# A minibinder on the strands and C-terminal tail of a DUF1036 protein

The starting design was a 74-residue minibinder that laid its first strand against a DUF1036 domain-containing protein from a Pseudomonadota bacterium. Everything said here about binding rests on predicted structures, and nothing was measured.

Target sequence: MRLAFTALVLALLWATPSFAQKGDTLSTASGQLTIRVCNESGRHVFSAFIYRSNGVWRSEGWFRVNNGQCEDIVTSDNLRFYAFAEEVGNIDYYWGGNFEHCIWRPGPYDDVVDPNATVCQPGQDSVMFTEWVADHFGTFTWTLDP

Starting binder sequence: MSRLIFIQKGPPPGQYAASVPAADADAVRAALTADGVSDDDIIRQEPLPLVGRTQFTFRRPEARDLLRRMRDAA

Here is the predicted structure of the unmutated complex.
Amino acid sequence: MRLAFTALVLALLWATPSFAQKGDTLSTASGQLTIRVCNESGRHVFSAFIYRSNGVWRSEGWFRVNNGQCEDIVTSDNLRFYAFAEEVGNIDYYWGGNFEHCIWRPGPYDDVVDPNATVCQPGQDSVMFTEWVADHFGTFTWTLDP
Amino acid sequence: MSRLIFIQKGPPPGQYAASVPAADADAVRAALTADGVSDDDIIRQEPLPLVGRTQFTFRRPEARDLLRRMRDAA
Repeated sequence: MRLAFTALVLALLWATPSFAQKGDTLSTASGQLTIRVCNESGRHVFSAFIYRSNGVWRSEGWFRVNNGQCEDIVTSDNLRFYAFAEEVGNIDYYWGGNFEHCIWRPGPYDDVVDPNATVCQPGQDSVMFTEWVADHFGTFTWTLDP
Repeated sequence: MSRLIFIQKGPPPGQYAASVPAADADAVRAALTADGVSDDDIIRQEPLPLVGRTQFTFRRPEARDLLRRMRDAA
């Protein structure tokens, strides 16, 4: 009876969420990047990402991030990823860069892609993603400014 | 008059990107340089002709603050 009670106490201590956060860098720091978006723009956004997962490149959208919120979006196994965001209801207000790639509107979509392909399928739009390269694995924050 | 300047802070610590109208690119660079942002701190200046803009990639928060002021200036 005392051994079973002690095991339950140890299991409860082991299950606390605060311990899980520190352990992720040991198992995932060698190859996992959590992409966090913090939206400080004053506008609600949909975001889209091109990232590597399980050894293949994926294009995935749209992730809603309301003004004033931070969200953990996807986990990448590569330090390089591509990010795009646009205002909900206003595609002329966007955060992007120089990396042209095809997307679907509306979402959701989650496709295996070739990051070097530039020809869109019928029904896709082309948008200009920002290329970001993290300097180490872990949680990496992309912030949308006003 | 508000300029359409879109600013993002990148995942690399201390790195920013700002998209400005293409017609404003030379004025933006001159303003950054006059405010003491070095050419080494402006990592990239990159035309985006498909969207009529220029993107600056830079390290300094002072440059981000100047760009916010230029965006908000009449």

The binder's first strand, from Phe6 to Lys9, made backbone hydrogen bonds with the target's Trp95, Thr143 and Asp145. The proline-rich loop that followed covered the target's Trp132 and Phe140. To one side, the binder's third strand met the target loop at Gly97 and Asn98, and to the other, arginines on its second helix reached the target's tail, Asp145 and Pro146. Each design was compared with its parent sequence, the best found up to that point.

## The loop after the first strand and its neighbours

The first design was P12M+S38L. The binder's Pro12 had rested on the target's Trp132 and Phe140, while Ser38 had no steady contact. The pair was predicted to strengthen binding greatly and became the parent sequence. Met12 kept Phe140 and reached Ala134 and Asp135, while Leu38 stayed off the interface. The longer, flexible methionine probably covered more of the target, although it was not tested alone.

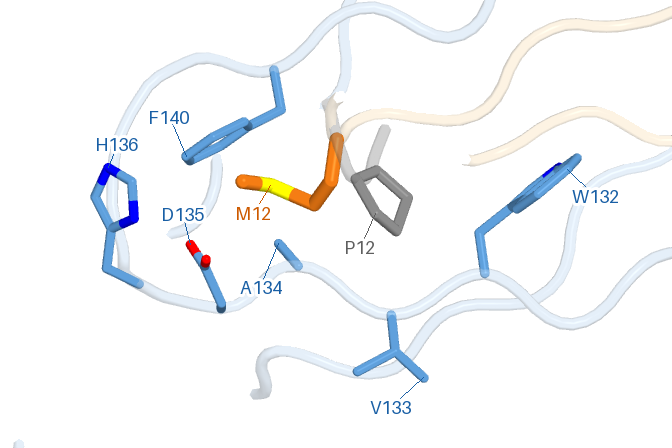
P12M beside the target's Trp132, Ala134, Asp135 and Phe140, with the old side chain gray, the new one orange and target residues blue. Each close-up shows one of several predicted models, with close polar atoms joined by dashes; only those that persist from model to model count as bonds in the text.

In L48T+L50I+R71Q, the binder's Leu48 had lain against Gly97 and Asn98, Leu50 had grazed Glu100 and Met128, and Arg71 had hydrogen-bonded to the backbone of Pro146. Predicted affinity was much lower, and the binder could not be placed reliably. Threonine and glutamine are shorter than the residues they replaced and may have fallen short of the target.

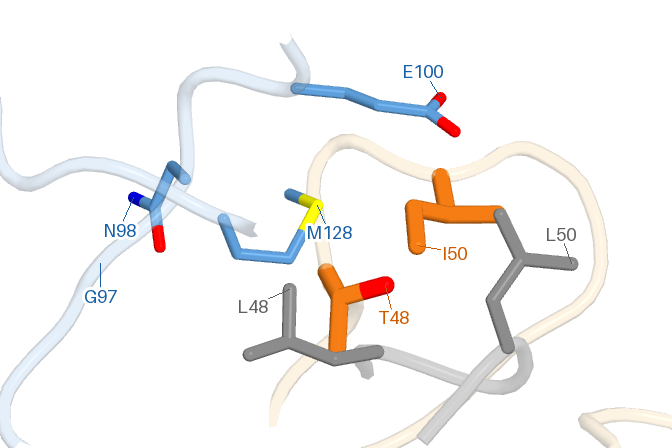
L48T and L50I with the target's Gly97, Asn98, Glu100 and Met128.

P11Y+R68Y put tyrosines at the binder's Pro11, which touched the target's Phe81, Trp132 and Phe140, and at Arg68, which formed a salt bridge with Asp145. This was predicted to weaken binding severely, leaving the pose uncertain. A large ring may not have fitted in the loop, and tyrosine offered the aspartate no countercharge.

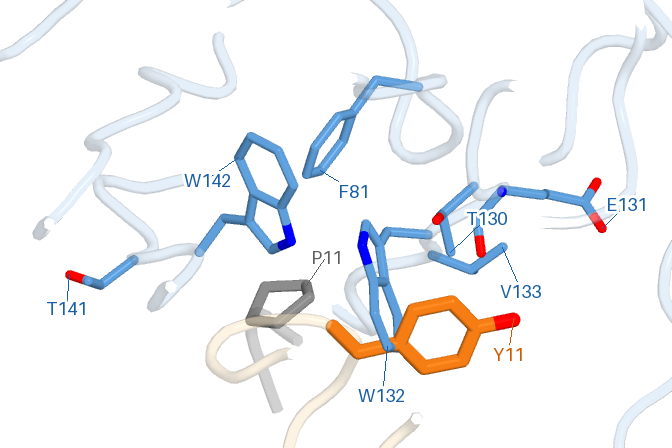
P11Y overlaid on the parent's pose, near the target's Phe81, Trp132 and Thr141.

F6Y+I7V altered the first strand, where the binder's Phe6 lay against Tyr93 and Tyr94, and Ile7 bonded through its backbone to Trp95 and Asp145. Conservative as both substitutions were, predicted affinity fell steeply and no dependable complex emerged. The added hydroxyl may have lacked room, or valine may have covered Asp145 less well.

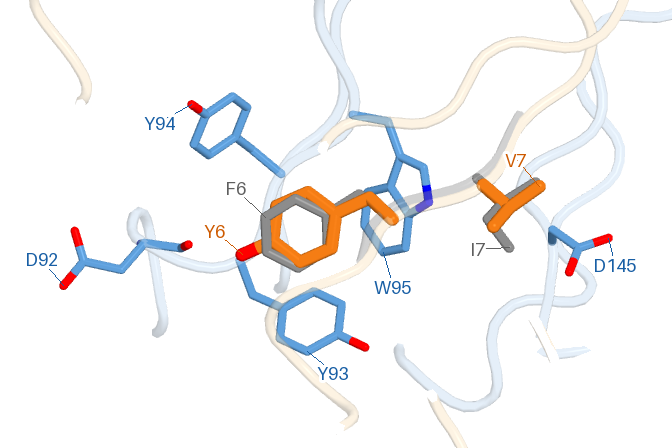
F6Y and I7V overlaid on the parent's pose, with the target's Tyr93, Tyr94, Trp95 and Asp145.

P11D+L50R placed charges at the binder's Pro11, among the target's aromatic rings, and at Leu50, on the fringe near Glu100 and Met128. The result was a much lower predicted affinity and an unresolved binding mode. Shielding a carboxylate from water among those rings would be costly, though the arginine may also have contributed.

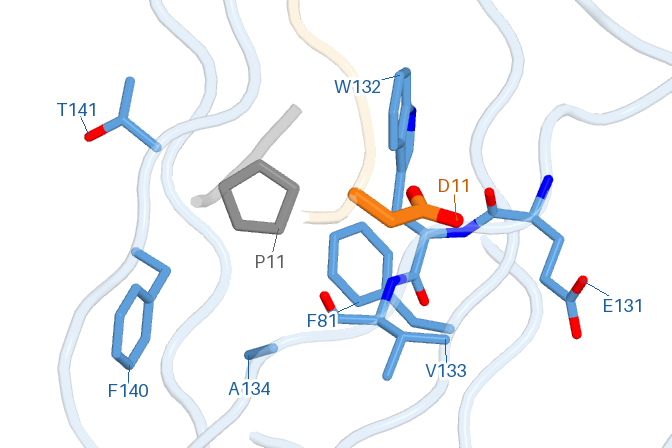
P11D overlaid on the parent's pose, among the target's Phe81, Trp132 and Phe140.

Next came F6L+R68F, replacing the binder's ring against Tyr93 and Tyr94 and one of its salt-bridge partners for Asp145. These substitutions were predicted to weaken binding greatly, and the binder found no clear position. Leucine lacks a flat aromatic face and phenylalanine lacks a charge, so both sites plausibly suffered.

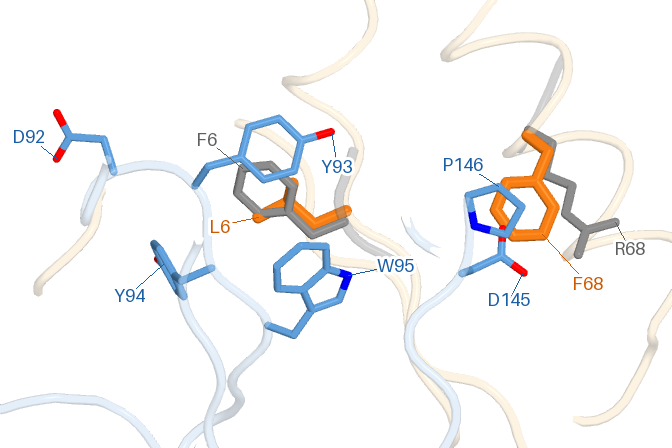
F6L and R68F overlaid on the parent's pose, with the target's Tyr93, Tyr94, Asp145 and Pro146.

P11S+P13L removed the loop's remaining prolines. The binder's Pro11 had touched Phe81, Trp132 and Phe140, whereas Pro13 had no lasting contact. Predicted affinity was higher, and this became the parent sequence. Ser11 hydrogen-bonded to the backbone of the target's Thr141, Leu13 lay across Trp132, Val133 and Asp135, and Met12 gained the target's Leu33, His136 and Thr139.

Serine has the backbone NH that proline lacks, so it probably extended the strand pairing while leucine took over the cover of Trp132. Tyrosine and aspartate have that NH too, which suggests that a small neutral side chain, or the accompanying substitutions, made the difference.

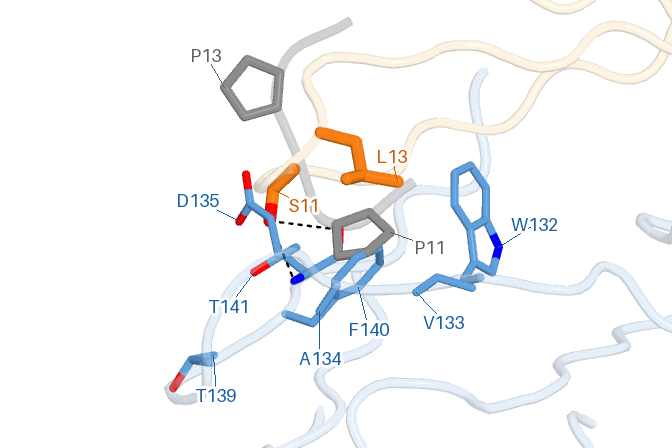
P11S and P13L with the target's Trp132, Val133, Asp135 and Thr141.

## The first strand and the contacts flanking it

F6Q+L48W+R68K changed the binder's contacts with the Tyr93 and Tyr94 pair, the Gly97 and Asn98 loop, and the Asp145 and Pro146 tail, respectively. Predicted affinity dropped sharply, with no trustworthy pose. Lysine preserved the charge, but the lost aromatic ring or the bulk of tryptophan could each have been enough to unseat the binder.

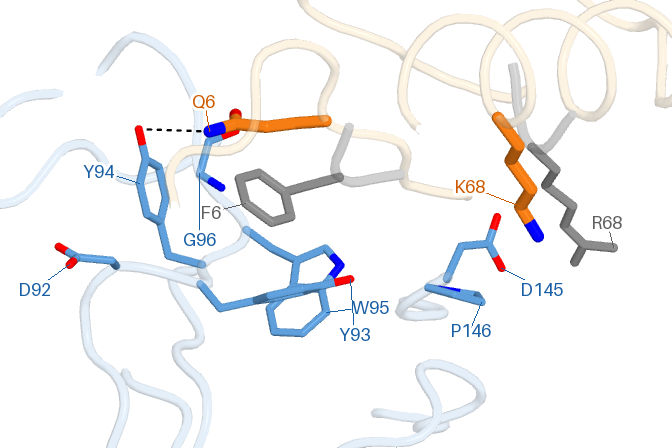
F6Q and R68K with the target's Tyr93, Tyr94, Asp145 and Pro146.

In I7H+Q8F+Q55L, the binder's Ile7 had lain against Asp145, and Gln55 had only brushed Gly96 and Gly97. Gln8 had nestled against Thr130, Trp132 and Trp142, hydrogen-bonding to Thr130, Trp142 and the backbone of Gly96. The combination was predicted to weaken binding markedly, and its placement was unreliable. Phenylalanine cannot replace those side-chain hydrogen bonds, making it a likely contributor.

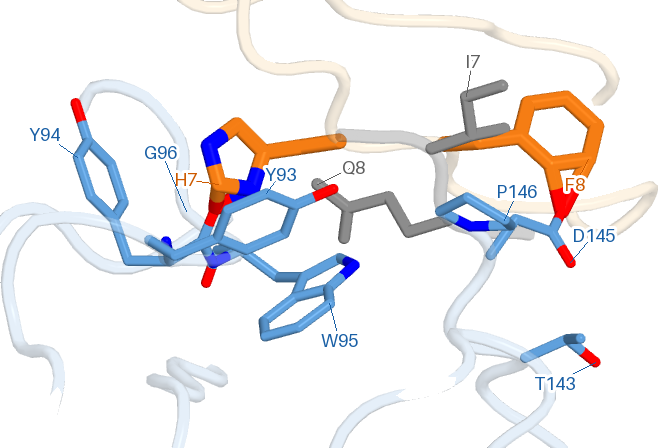
Q8F and I7H near the target's Trp95, Gly96, Thr143 and Asp145.

L13I+L48R+Q55K altered the binder's Leu13, over Trp132, Val133 and Asp135, along with Leu48, against Gly97 and Asn98, and the lightly engaged Gln55. Predicted affinity was far lower, and the complex was poorly defined. Two new positive charges beside a glycine-rich target loop may have been hard to accommodate.

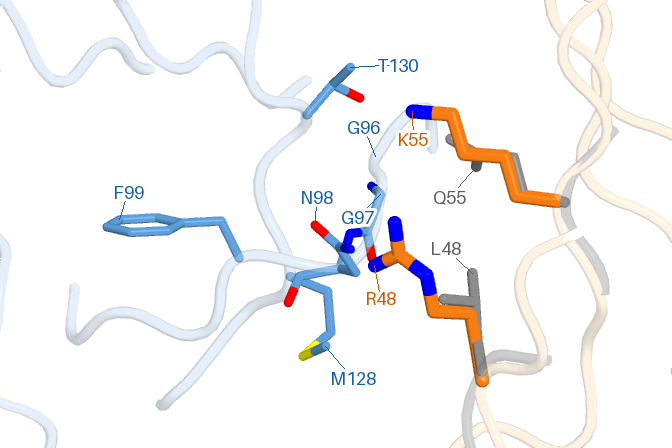
L48R and Q55K overlaid on the parent's pose, beside the target's Gly96, Gly97 and Asn98.

L50Q+R53K+R68L replaced the binder's Leu50, now against Met128, Arg53, which skimmed Tyr94, and Arg68, which engaged Asp145 and Pro146. These substitutions were predicted to weaken binding substantially. Gln50 and Lys53 made only glancing contacts, and Leu68 kept Pro146 but lost the salt bridge. The binder's Phe6 also slipped off Tyr94, so the loss was probably spread over several sites.

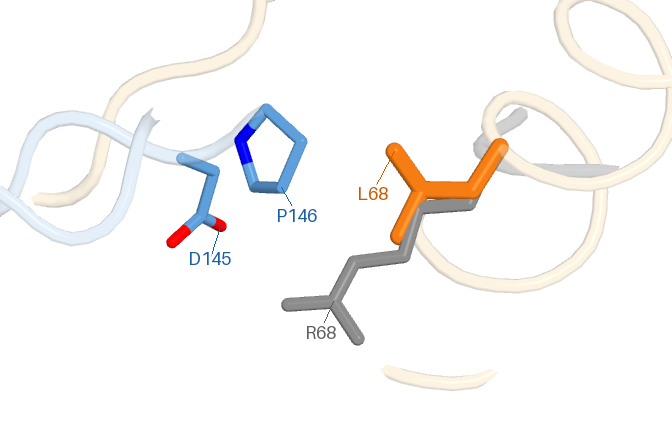
R68L beside the target's Asp145 and Pro146.

V51W+R53L concerned two peripheral binder residues, with Val51 just reaching Tyr94 and Met128, and Arg53 just reaching Tyr94. Predicted affinity fell a long way, and the pose became uncertain. Such faint original contacts do not explain the loss, though tryptophan may have been too large.

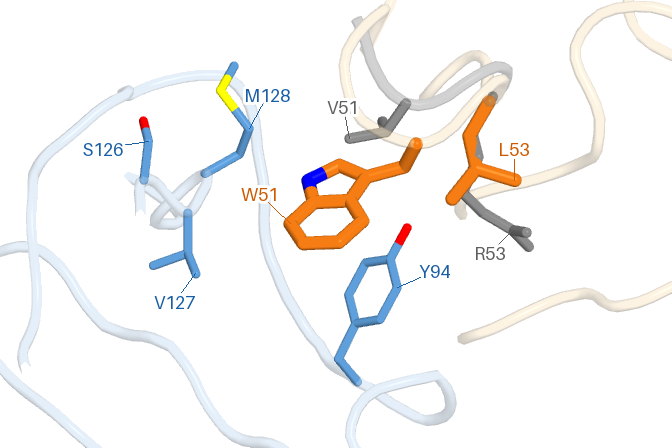
V51W and R53L near the target's Tyr94, Val127 and Met128.

Q8M+G10I replaced the binder's hydrogen-bonding Gln8 and added a side chain at Gly10, which passed close to Trp132, Phe140 and Thr141. The pair was predicted to weaken binding heavily, and no convincing arrangement was found. Methionine resembles glutamine in size but lacks its amide, and branched isoleucine may have crowded the target's rings.

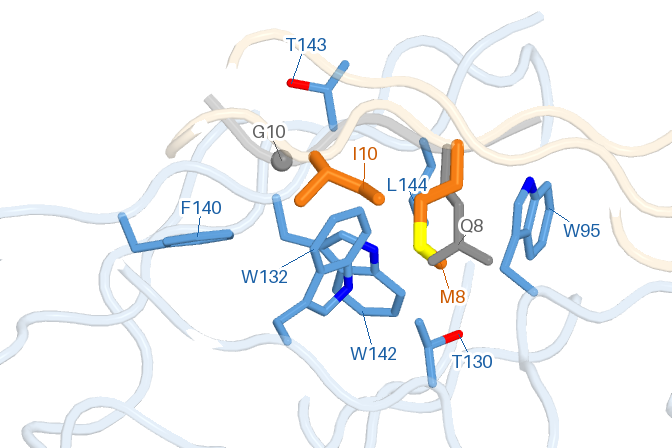
Q8M and G10I overlaid on the parent's pose, with the target's Thr130, Trp132, Phe140 and Trp142.

F6A+E46D shortened the binder's Phe6, against Tyr93 and Tyr94, and Glu46, which hydrogen-bonded to Asn98. Here predicted affinity was much lower. Ala6 scarcely reached Tyr94, Asp46 lost the hydrogen bond, and the salt bridge from the binder's Arg64 to Asp145 gave way to one from Arg71. Both new side chains were apparently too short for their partners.

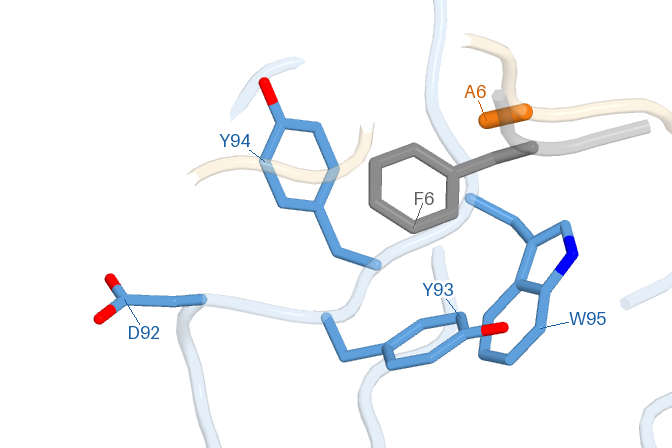
F6A facing the target's Tyr93 and Tyr94.

Q8H+R64Y exchanged the binder's Gln8, bonded to Gly96, Thr130 and Trp142, and Arg64, salt-bridged to Asp145. A large fall in predicted affinity followed. His8 kept the bonds to Gly96 and Trp142 and added contact with Trp95 and Leu144, but lost the bond to Thr130. Tyr64 offered Asp145 only a neutral hydrogen bond. The extra packing seemingly could not make up for the polar interactions given away.

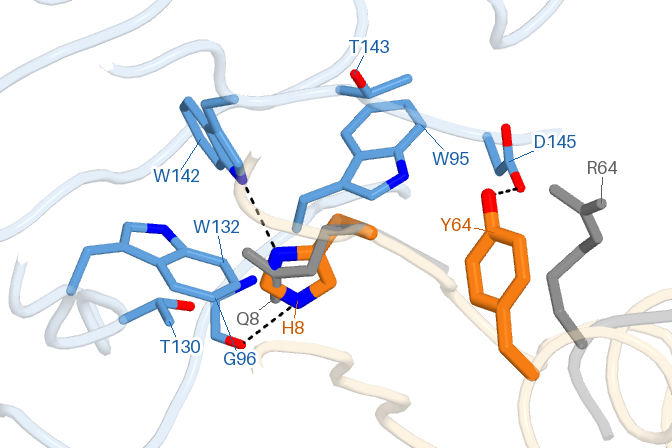
Q8H and R64Y with the target's Gly96, Thr130, Trp142 and Asp145.

## Around Trp132 and the Gly96 loop

G10A+L13F enlarged the binder's Gly10, marginally in contact with Trp132, Phe140 and Thr141, and Leu13, over Trp132, Val133 and Asp135. Predicted affinity was essentially unchanged, and the parent sequence was kept. Both new side chains touched Trp132 and Phe140, but the binder's Ser11 lost a hydrogen bond and side-chain contact with Thr141. Gains and losses may have cancelled.

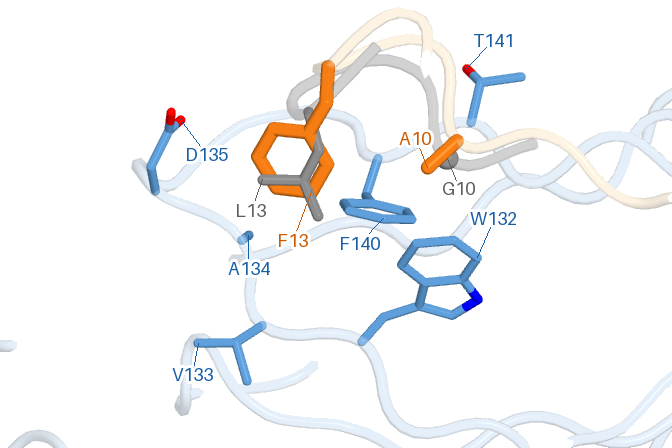
L13F and G10A with the target's Trp132, Ala134, Asp135, Phe140 and Thr141.

In K9Y+A17K+P61R, the binder's Lys9 had paired with Thr143 through its backbone, while neither Ala17 nor Pro61 was steadily touching the target. The three together were predicted to strengthen binding and were carried forward. Tyr9 kept the backbone bond and laid its ring against Thr143. Lys17 stretched over Thr130 and Trp132, Arg61 stayed clear of the target, and the binder's Gln55 gained a hydrogen bond to the backbone of Gly96. Added cover beside an intact strand pairing is a plausible explanation, although no substitution was isolated.

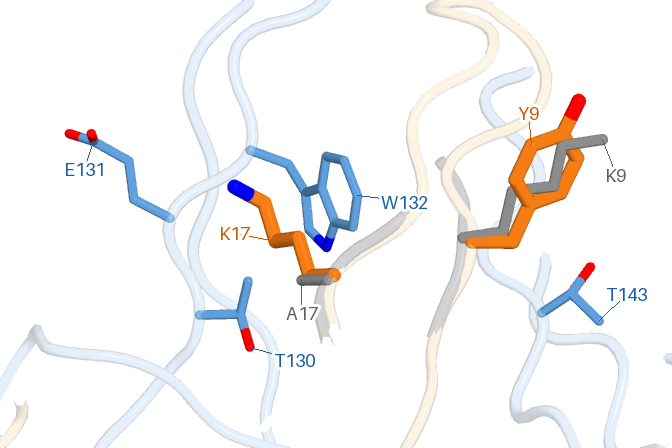
K9Y and A17K with the target's Thr130, Trp132 and Thr143.

Q15E+Q55M changed the binder's Gln15, at the edge of Trp132, and Gln55, now bonded to Gly96. It left predicted affinity about where it was, so the parent sequence stood. Glu15 remained peripheral, Met55 traded the hydrogen bond for contact with Gly97, and the binder's Leu13 lost some of its packing. Neither glutamine appeared essential.

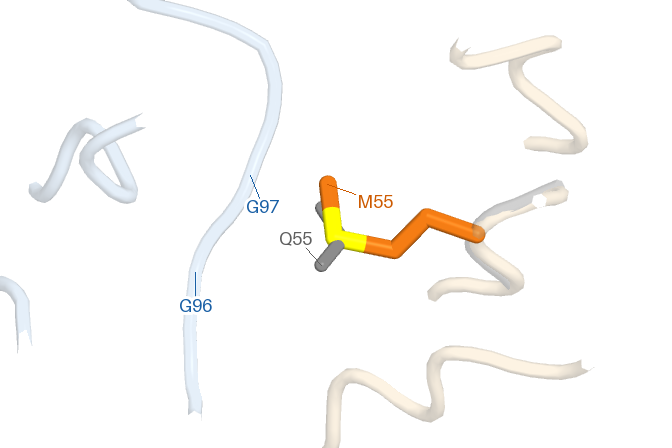
Q55M beside the target's Gly96 and Gly97.

F6M+Q8R+R71Q replaced the binder's ring against Tyr93 and Tyr94, its amide among Gly96, Thr130 and Trp142, and its hydrogen-bond donor to Pro146. This was predicted to weaken binding greatly, and the binder's position could not be established. Arginine was probably too long for the glutamine's site, and the other substitutions may have added to the loss.

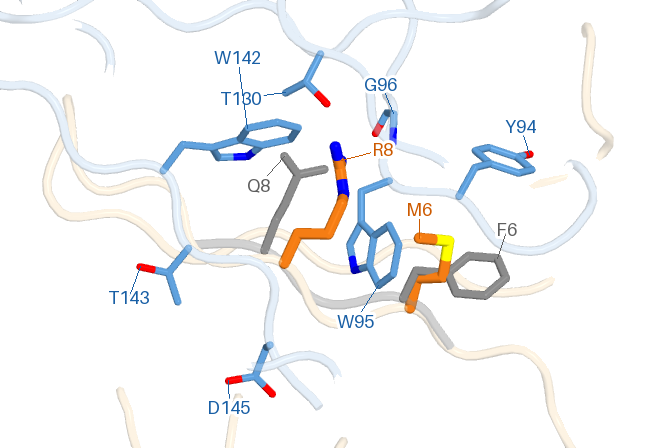
Q8R and F6M overlaid on the parent's pose, with the target's Tyr94, Gly96, Thr130 and Trp142.

## The interface as a whole

The best design carried K9Y+P11S+P12M+P13L+A17K+S38L+P61R. Its predicted affinity was far higher than that of the starting design, and its interface was modelled with confidence.

Final binder sequence: MSRLIFIQYGSMLGQYKASVPAADADAVRAALTADGVLDDDIIRQEPLPLVGRTQFTFRRREARDLLRRMRDAA

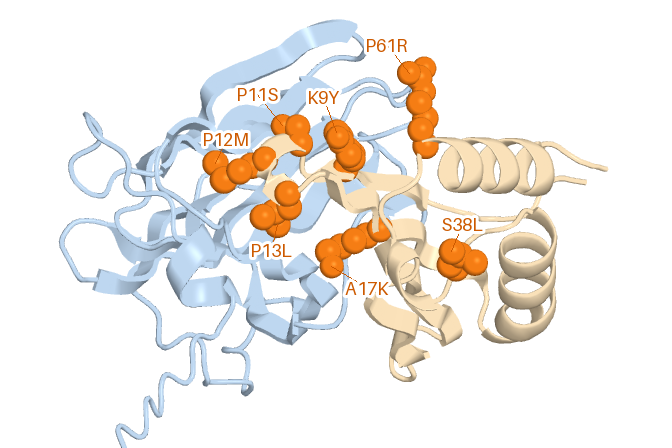
The final complex, with the target pale blue, the binder pale orange and side chains that differ from the start shown as orange spheres.

The predictions favored a binder strand whose backbone, at positions 7, 9 and 11, bonded to the target's Trp95, Asp145, Thr143 and Thr141. On that strand they favored Phe6 against Tyr93 and Tyr94, Ile7 beside Asp145, and the neutral amide of Gln8 among Gly96, Thr130 and Trp142. Beyond it they favored Glu46 and Leu48 at the target's Asn98 loop, and arginines at 64, 68 and 71 around its acidic tail. Every design that altered one of these side chains had much lower predicted affinity, though each carried other substitutions too.

The room for improvement lay around the target's Trp132, Phe140 and Thr143. There the predictions favored a small neutral residue at binder position 11 and hydrophobic side chains at 12 and 13 in place of the prolines, with tyrosine at 9 and lysine at 17 covering the adjacent surface. They argued against bulk at 10, 11 or 51, charge at 11, and giving up the amide at 8 or the salt bridges to Asp145 in exchange for more packing.